The target was a NodB homology domain-containing protein from Sordariomycetes.

Target sequence: MDNLGEAQDVNKGLWPADQPIGSHYSVKEQLPRMLRMLARHNIKGTYFCESWSLSVYPGAVRDLQDQGHEVAWHGYQHESWGGLSAEDERANFDKSFEAARQSELGVKQGITILPFEWKTVDAFYYMEKFSAIRQSHGETAAPLSPSDFESYLLAKIDEVIASRGYISILFHPFLQTSEEKLAVMETILGRLSRDPTIWCAPCGEVASWVATHPSAFA

Starting nanobody, numbered sequentially along the chain: QVQLVESGGGLVQPGGSLRLSCAASGSLSDILKVGWYRQAPGEQRESVASMLSSGEIFYADSVKGRFTISRDNAKNTVALQMNSLKPEDTAVYYCHARVIRRGRTVDYWGQGTQVTVSS

This is the structural model for those sequences.
């Protein structure tokens, strides 16, 4: 799970002045729905967020941790990026995410690498701004459907089971806004939880295992 | 295999009520989603109401506040209470269930039941 809450909108001056901080729908509405889905399927995940958002939502952090989820930080509201503009800090974050995506699973120079694939990320399908990345992966420039995402994920899971491989799957709470999108997540969690040969774990737990089993991924 | 059978359709006056029921002929295990869809002549099938296994319930905007989905797990039944019916609600209504079978998604559809709201 990856969520920004108000942090980006506040930094860009886009947050309405009359709306209270700590009221963002992605944290107040969508995250609780996703946590119920994870609990229903007994799956533990990793929640990535800005450190500023954790200060605003201490109750959400406690709920995540009490349910056995990992909480991970991207940074605090941009101060950690050496005086870069909000747009430049976002671009640097996106570059770091892309570098991790292109890396191989394993340990390099004492760093455990858990790569991401764009086609297992909901934002790749649903967000207009990913048009160029979609085209570089052989898709249309226009956003793709929730059913396209579901079909790809189910096929990819089958492939990973057959190869005894690794997959990362990323959902953004702020994108989980419709029945059809939430049904994709429900279906994928159902698929993962009903196969005893699949190990589902938070990123930190998987990274710890990989760090102690460097030759298992040959 | 599971067969879904709808009942409770028919002709009703505008402002009236109907209760649709959907029964499964077998055990529905590992249910991810149950719901009701409808299709009017010349139109695409549309979601009316659904319930995810996590407990999340959704309604189409056109039926919100008028229709209520419910499920009885002990009886393997799904119901749609339809109140304040309008001529625009005239359609064939389909029961739907999505399940996991041997690690794969399977969709079951009923044959449909006609609902006609006639002034």
């Amino acid at each position: 799970m990856d969520n920004l809450g108000e942090a980006q909108d506040v930094n860009k001056g886009l947050w309405p002045a009359d709306q209270p901080i700590g009221s963002h729908y992605s944290v107040k509405e969508q995250l609780p729905r996703m946590l119920r889905m994870l609990a229903r399927h007994n799956i533990k995940g990793t929640y990535f967020c800005e450190s500023w958002s954790l200060s605003v939502y201490p109750g959400a952090v406690r709920d995540l941790q009490d349910q056995g989820h990992e909480v991970a930080w991207h940074g605090y509201q941009h101060e950690s990026w050496g005086g870069l503009s909000a747009e430049d800090e976002r671009a640097n974050f996106d570059k770091s995410f892309e570098a991790a995506r292109q890396s191989e699973l394993g340990v390099k120079q004492g760093i455990t690498i858990l790569p991401f694939e764009w086609k297992t990320v909901d934002a790749f399908y649903y967000m207009e701004k990913f048009s160029a990345i979609r085209q570089s992966h052989g898709e249309t420039a226009a956003p793709l459907s929730p059913s396209d995402f579901e079909s790809y994920l189910l096929a990819k899971i089958d492939e990973v089971i057959a190869s005894r491989g690794y997959i990362s799957i990323l959902f953004h709470p702020f994108l989980q806004t419709s029945e059809e999108k939430l049904a994709v997540m429900e279906t994928i969690l159902g698929r993962l939880s009903r196969d005893p040969t699949i190990w589902c774990a938070p990123c930190g737990e998987v990274a710890s295992w990989v760090a102690t089993h460097p030759s298992a991924f040959a | 295999q599971v067969q879904l059978v709808e009942s409770g359709g028919g002709l009703v006056q505008p402002g009236g009520s109907l209760r649709l029921s959907c029964a499964a002929s077998g055990s529905l295990s590992d249910i991810l989603k149950v719901g009701w869809y409808r299709q009017a002549p010349g139109e695409q099938r549309e979601s009316v109401a659904s319930m995810l296994s996590s407990g999340e319930i959704f309604y189409a905007d056109s039926v919100k506040g008028r229709f209520t989905i419910s499920r009885d797990n002990a009886k393997n039944t799904v119901a749609l209470q339809m109140n304040s019916l309008k001529p625009e609600d005239t359609a064939v209504y389909y029961c739907h269930a999505r399940v996991i079978r041997r690690g794969r998604t399977v969709d079951y559809w009923g044959q449909g039941t006609q609902v006609t709201v006639s002034s």

All structures and binding outcomes described here were computed, not measured.

## Variant 1: L52A

L52A, in the binder's CDR2, was predicted to weaken binding severely relative to the starting design, the initial incumbent. Leu52 had rested against target Leu182, Ala183 and Glu186. With alanine, no reliable pose was found, suggesting that a methyl group was too small to cover this helical patch.

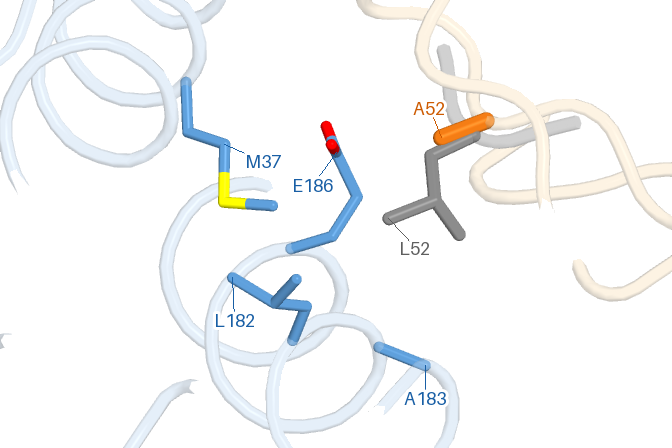
L52A overlaid on the incumbent's pose, with the old side chain gray, the new one orange, and target Met37, Leu182, Ala183 and Glu186 blue. Dashes in these pictures mark polar contacts in a single prediction; the discussion ignores those that don't recur across predictions.

## Variant 2: E56Y

The CDR2 change E56Y was predicted to be tolerated, without benefit. Glu56 had formed salt bridges with target Arg33 and Arg36. Tyrosine lay against both and hydrogen-bonded to Arg36 and the Arg33 backbone, while binder Arg98 gained a hydrogen bond to target Thr187. These contacts apparently offset the lost charge pairing. Glu56 was retained.

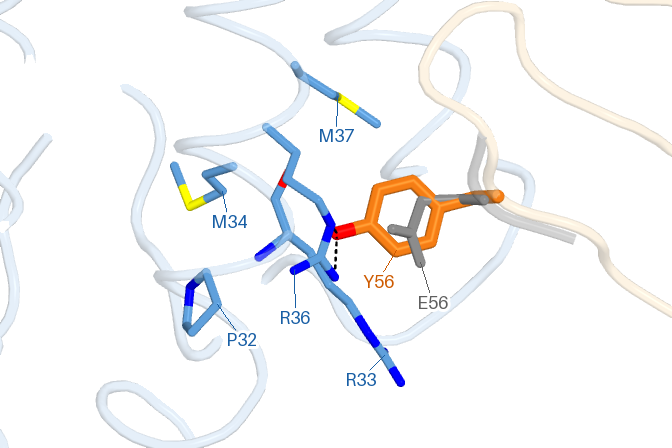
E56Y with target Arg33, Arg36 and Met37.

## Variant 3: E56L

For E56L, the predicted effect was positive. Leucine gave up the salt bridges but nestled against target Arg33, Arg36 and Met37. Arginine has a hydrocarbon stem, so the site probably rewarded nonpolar contact with those stems and with the methionine, which neither glutamate nor tyrosine had engaged. This variant became the incumbent.

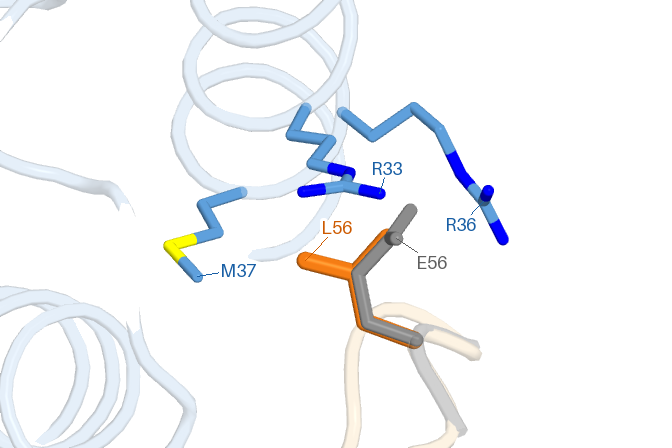
E56L with target Arg33, Arg36 and Met37.

## Variant 4: S54A

S54A, in CDR2, had a neutral predicted effect. Alanine lost serine's side-chain hydrogen bond to target Glu186 and its backbone bond to Arg36, but kept the backbone bond to Glu186 and contacted Arg36, Met37 and Arg40. Binder Ser53 also lost its backbone bond to target Arg40. The hydroxyl at 54 appeared dispensable, but the incumbent stood.

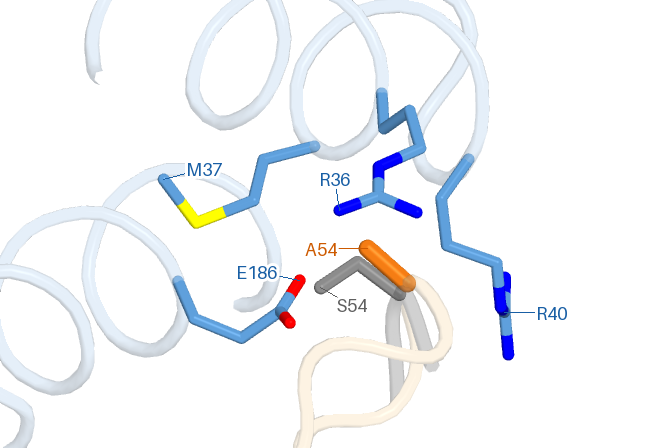
S54A with target Arg36, Met37, Arg40 and Glu186.

## Variant 5: S53A and R102G

Together, S53A in CDR2 and R102G in CDR3 were predicted to improve binding. Ala53 kept the backbone hydrogen bond to target Arg40 and replaced serine's hydrogen bond to Glu186 with simple packing. Neither arginine nor glycine at 102 made steady contact with the target. The contacts did not clearly explain the gain, and both changes were carried forward.

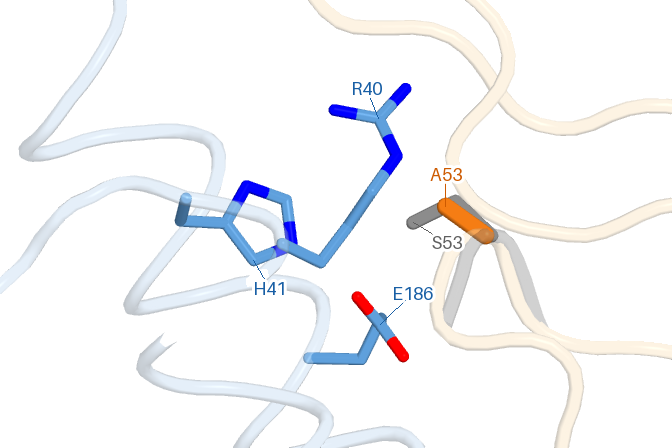
S53A with target Arg40, His41 and Glu186.

## Variant 6: S54N

S54N was predicted to impair binding. Ser54 had fitted against target Arg36, Met37 and Arg40 while hydrogen-bonding to Glu186. Asparagine retained only a hydrogen bond to Glu186, and the binder adopted a different pose, possibly because the larger amide did not fit. The change was dropped.

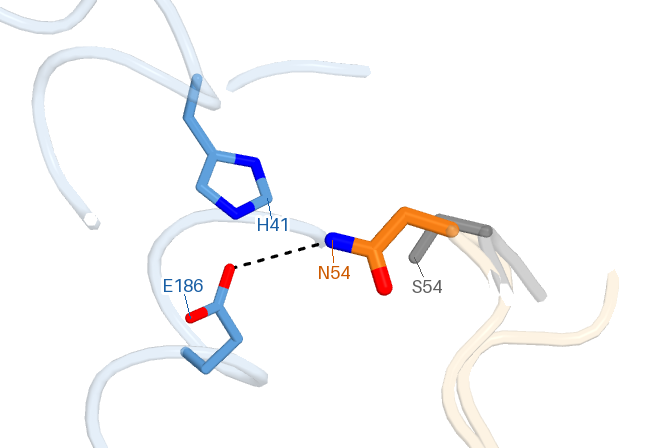
S54N with target His41 and Glu186, with the incumbent overlaid on the new pose.

## Variant 7: T105I

In CDR3, T105I was predicted to be advantageous. Thr105 had only grazed target Leu154 and Thr187, whereas isoleucine settled against both, plausibly because it offered more nonpolar surface. Binder Arg98 gained a hydrogen bond to target Thr187, and binder Ile100 lost contact with target Arg191. The variant replaced the incumbent.

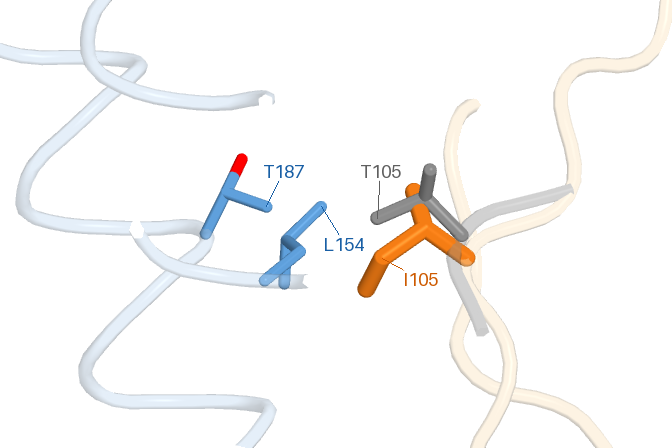
T105I with target Leu154 and Thr187.

## Variant 8: L52G

The predicted effect of L52G was strongly negative. Glycine removed the side chain that had covered target Leu182, Ala183 and Glu186, and no dependable pose emerged. As with alanine, lost nonpolar bulk was the likely cause. Leu52 was kept.

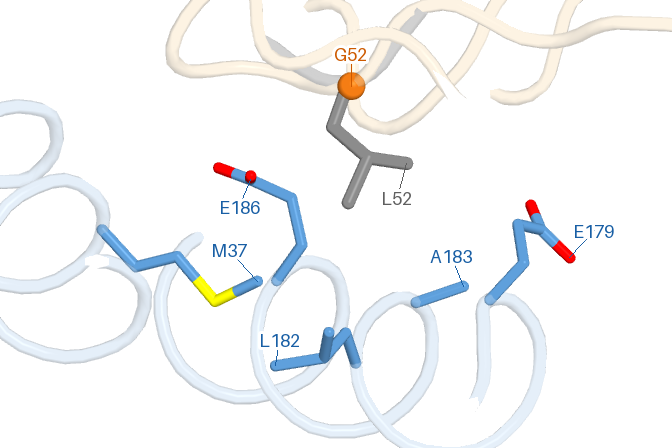
L52G overlaid on the incumbent's pose, near target Leu182, Ala183 and Glu186.

## Variant 9: A53F and G55F

The CDR2 pair A53F and G55F was predicted to be highly damaging. Ala53 had sat against target Arg40 and Glu186, and Gly55 had brushed Arg36. The variant could not be placed with confidence. The rings may have crowded the interface or distorted the loop, but neither could be blamed individually. Both were discarded.

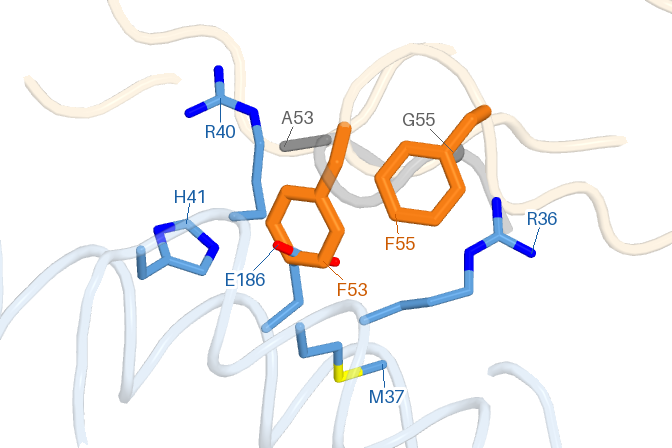
A53F and G55F overlaid on the incumbent's pose, near target Arg36, Arg40 and Glu186.

## Variant 10: A53S

The reversion A53S left predicted binding essentially unchanged. Serine restored the hydrogen bond to target Glu186 and kept the backbone bond to Arg40. Either small residue therefore seemed adequate, hinting that R102G contributed to the earlier joint gain, although it was never tested alone. Ala53 remained.

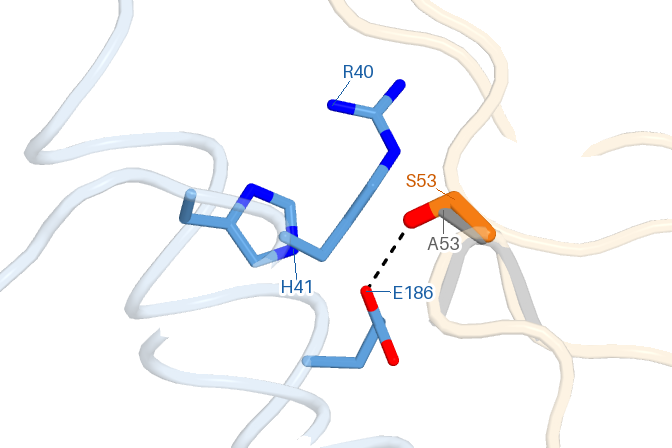
A53S with target Arg40, His41 and Glu186.

## Variant 11: I100L

I100L, in CDR3, was predicted to be tolerated, with no gain. Leucine kept isoleucine's contact with target Arg194 and exchanged Gly190 for Arg191, while binder Ser54 gained contact with target Arg40. The two isomers apparently covered this stretch of helix equally well, and the incumbent was unchanged.

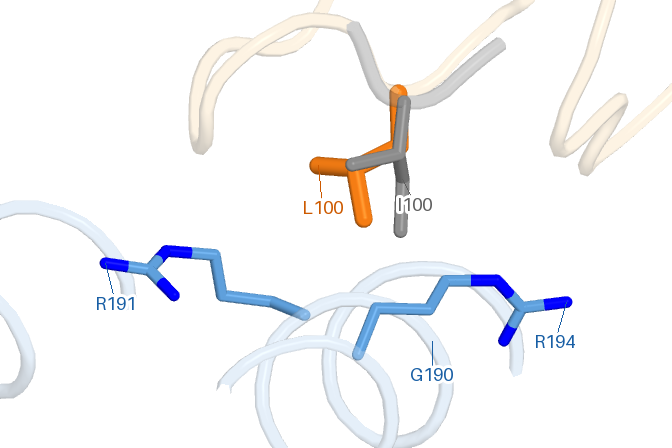
I100L with target Gly190, Arg191 and Arg194.

## Variant 12: L52K

L52K was predicted to impair binding greatly. No credible pose remained once lysine replaced the leucine lying on target Leu182, Ala183 and Glu186. Despite the nearby glutamate, a flexible, charged chain was presumably a poor substitute for branched, nonpolar bulk. The change was rejected.

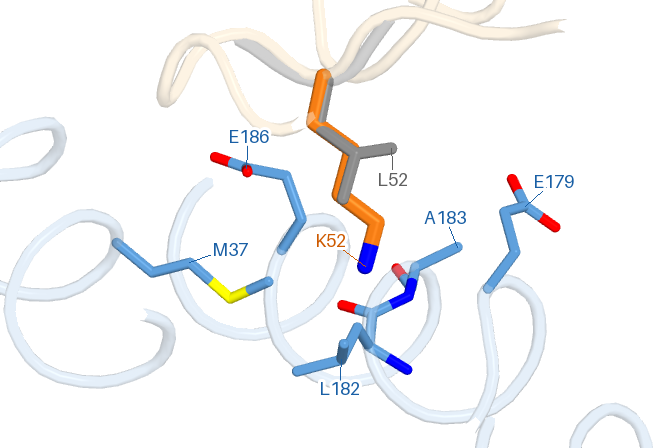
L52K overlaid on the incumbent's pose, near target Glu179, Leu182, Ala183 and Glu186.

## Variant 13: S50Y and S54E

Combining S50Y and S54E in CDR2 had a large negative predicted effect. Tyr50 touched target Ala183 instead of hydrogen-bonding to Glu179. Glu54 touched Arg40 but lost serine's contacts with Arg36, Met37 and Glu186.

Elsewhere, binder Lys33, Leu52 and Ala53 lost their respective interactions with target Glu179 and Glu186 and the hydrogen bond to Arg40, although binder Ile105 reached target Arg191. Added bulk, or repulsion between Glu54 and target Glu186, may have been responsible, but the changes were not separated. Neither was kept.

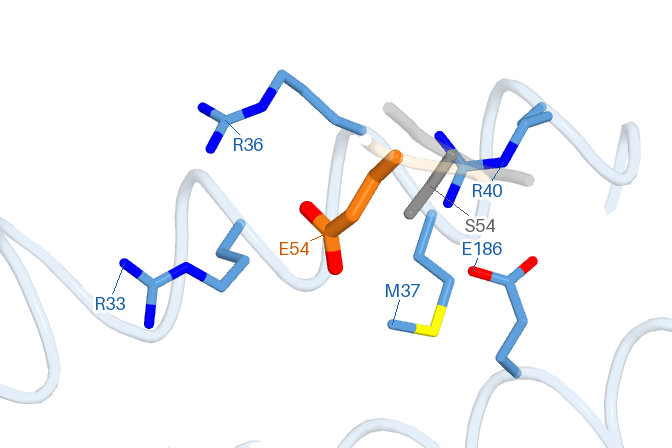
S54E with target Arg36, Met37, Arg40 and Glu186.

## Variant 14: K33R

For K33R in the binder's CDR1, the predicted effect was negligible. Arginine preserved lysine's salt bridge with target Glu179, suggesting that either positive side chain sufficed. The incumbent kept Lys33.

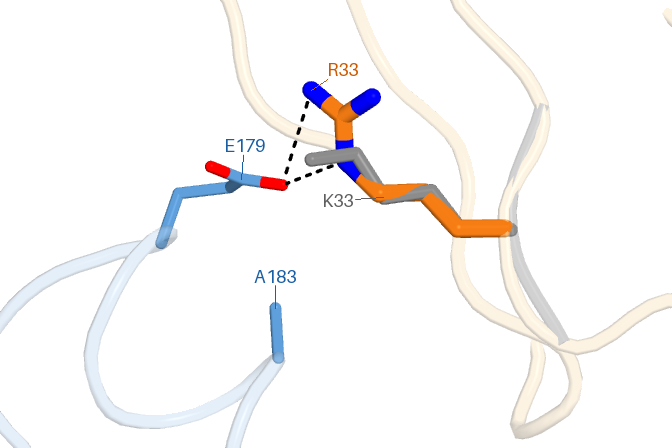
K33R with target Glu179 and Ala183.

## Variant 15: F58Y

F58Y, in CDR2, was predicted to weaken binding sharply. Phe58 had leaned on target Glu179 and Leu182, but tyrosine contacted only Glu179, and binder Leu56 lost target Arg36. The added hydroxyl may have displaced the ring from its nonpolar seat. Phe58 was retained.

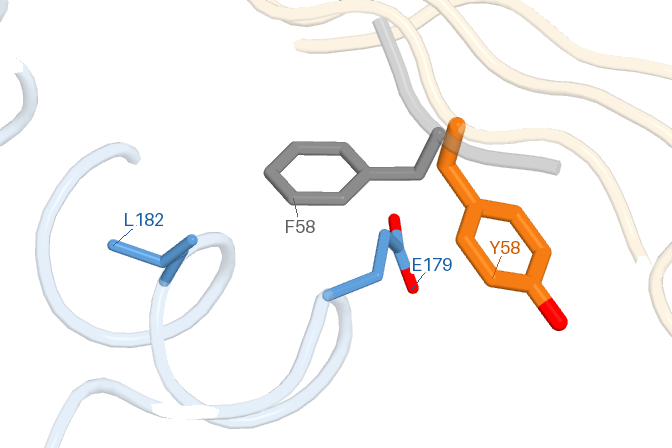
F58Y with target Glu179 and Leu182.

## Variant 16: S54T

S54T was predicted to be damaging. Threonine preserved the hydrogen bonds to target Glu186 and the contact with Met37, but touched Arg40 instead of Arg36. Binder Leu56 also lost target Arg36, while binder Ala53 gained a backbone bond to target Glu186. Even an extra methyl group appeared to disturb the fit, and the change was not adopted.

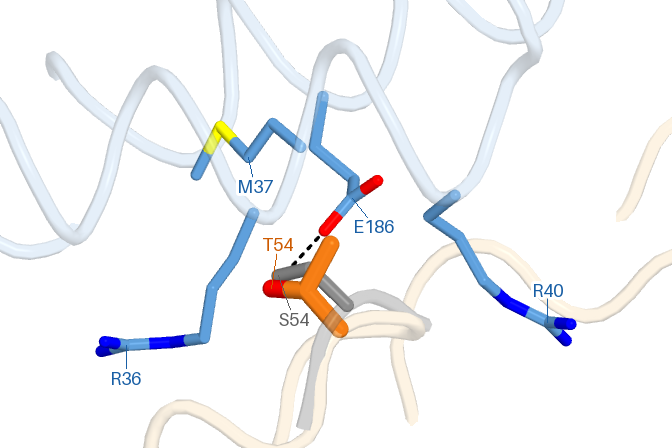
S54T with target Arg36, Met37, Arg40 and Glu186.

## Final design

Variant 7 was the best overall, carrying S53A, E56L, R102G and T105I. It had a confidently modelled interface and was predicted to bind far better than the starting design.

Final sequence: QVQLVESGGGLVQPGGSLRLSCAASGSLSDILKVGWYRQAPGEQRESVASMLASGLIFYADSVKGRFTISRDNAKNTVALQMNSLKPEDTAVYYCHARVIRGGRIVDYWGQGTQVTVSS

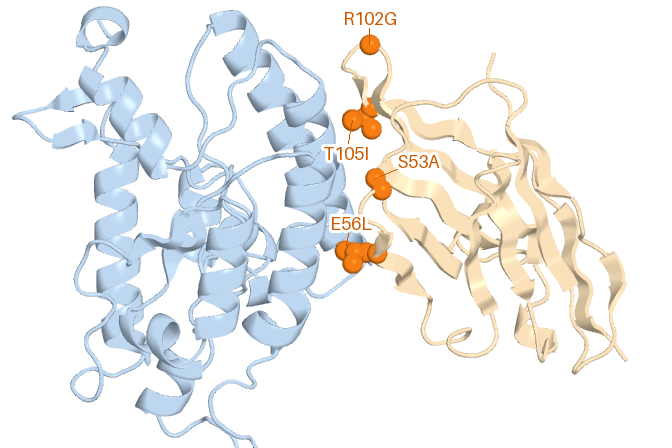
The final complex, with the target pale blue, the binder pale orange and the changed side chains as orange spheres.

## Preferences of the target

The predictions favored nonpolar contact with this heavily charged helical surface. Binder Leu52 and Phe58 appeared to anchor CDR2 around target Leu182. Leucine was preferred at binder position 56, against target Arg33, Arg36 and Met37, and isoleucine at 105, against target Leu154 and Thr187. Position 100 accepted isoleucine or leucine beside target Arg194.

Near target Arg40 and Glu186, binder positions 53 and 54 accommodated serine or alanine. Lysine or arginine at binder position 33 paired with target Glu179. Salt bridges from binder Asp30 and Arg98 to target Arg194 and Glu150, respectively, persisted but were not tested.

The predictions argued against shrinking or charging Leu52, adding a hydroxyl to Phe58, or enlarging Ser54. They also disfavored introducing bulky residues jointly at 53 and 55, or at 50 and 54.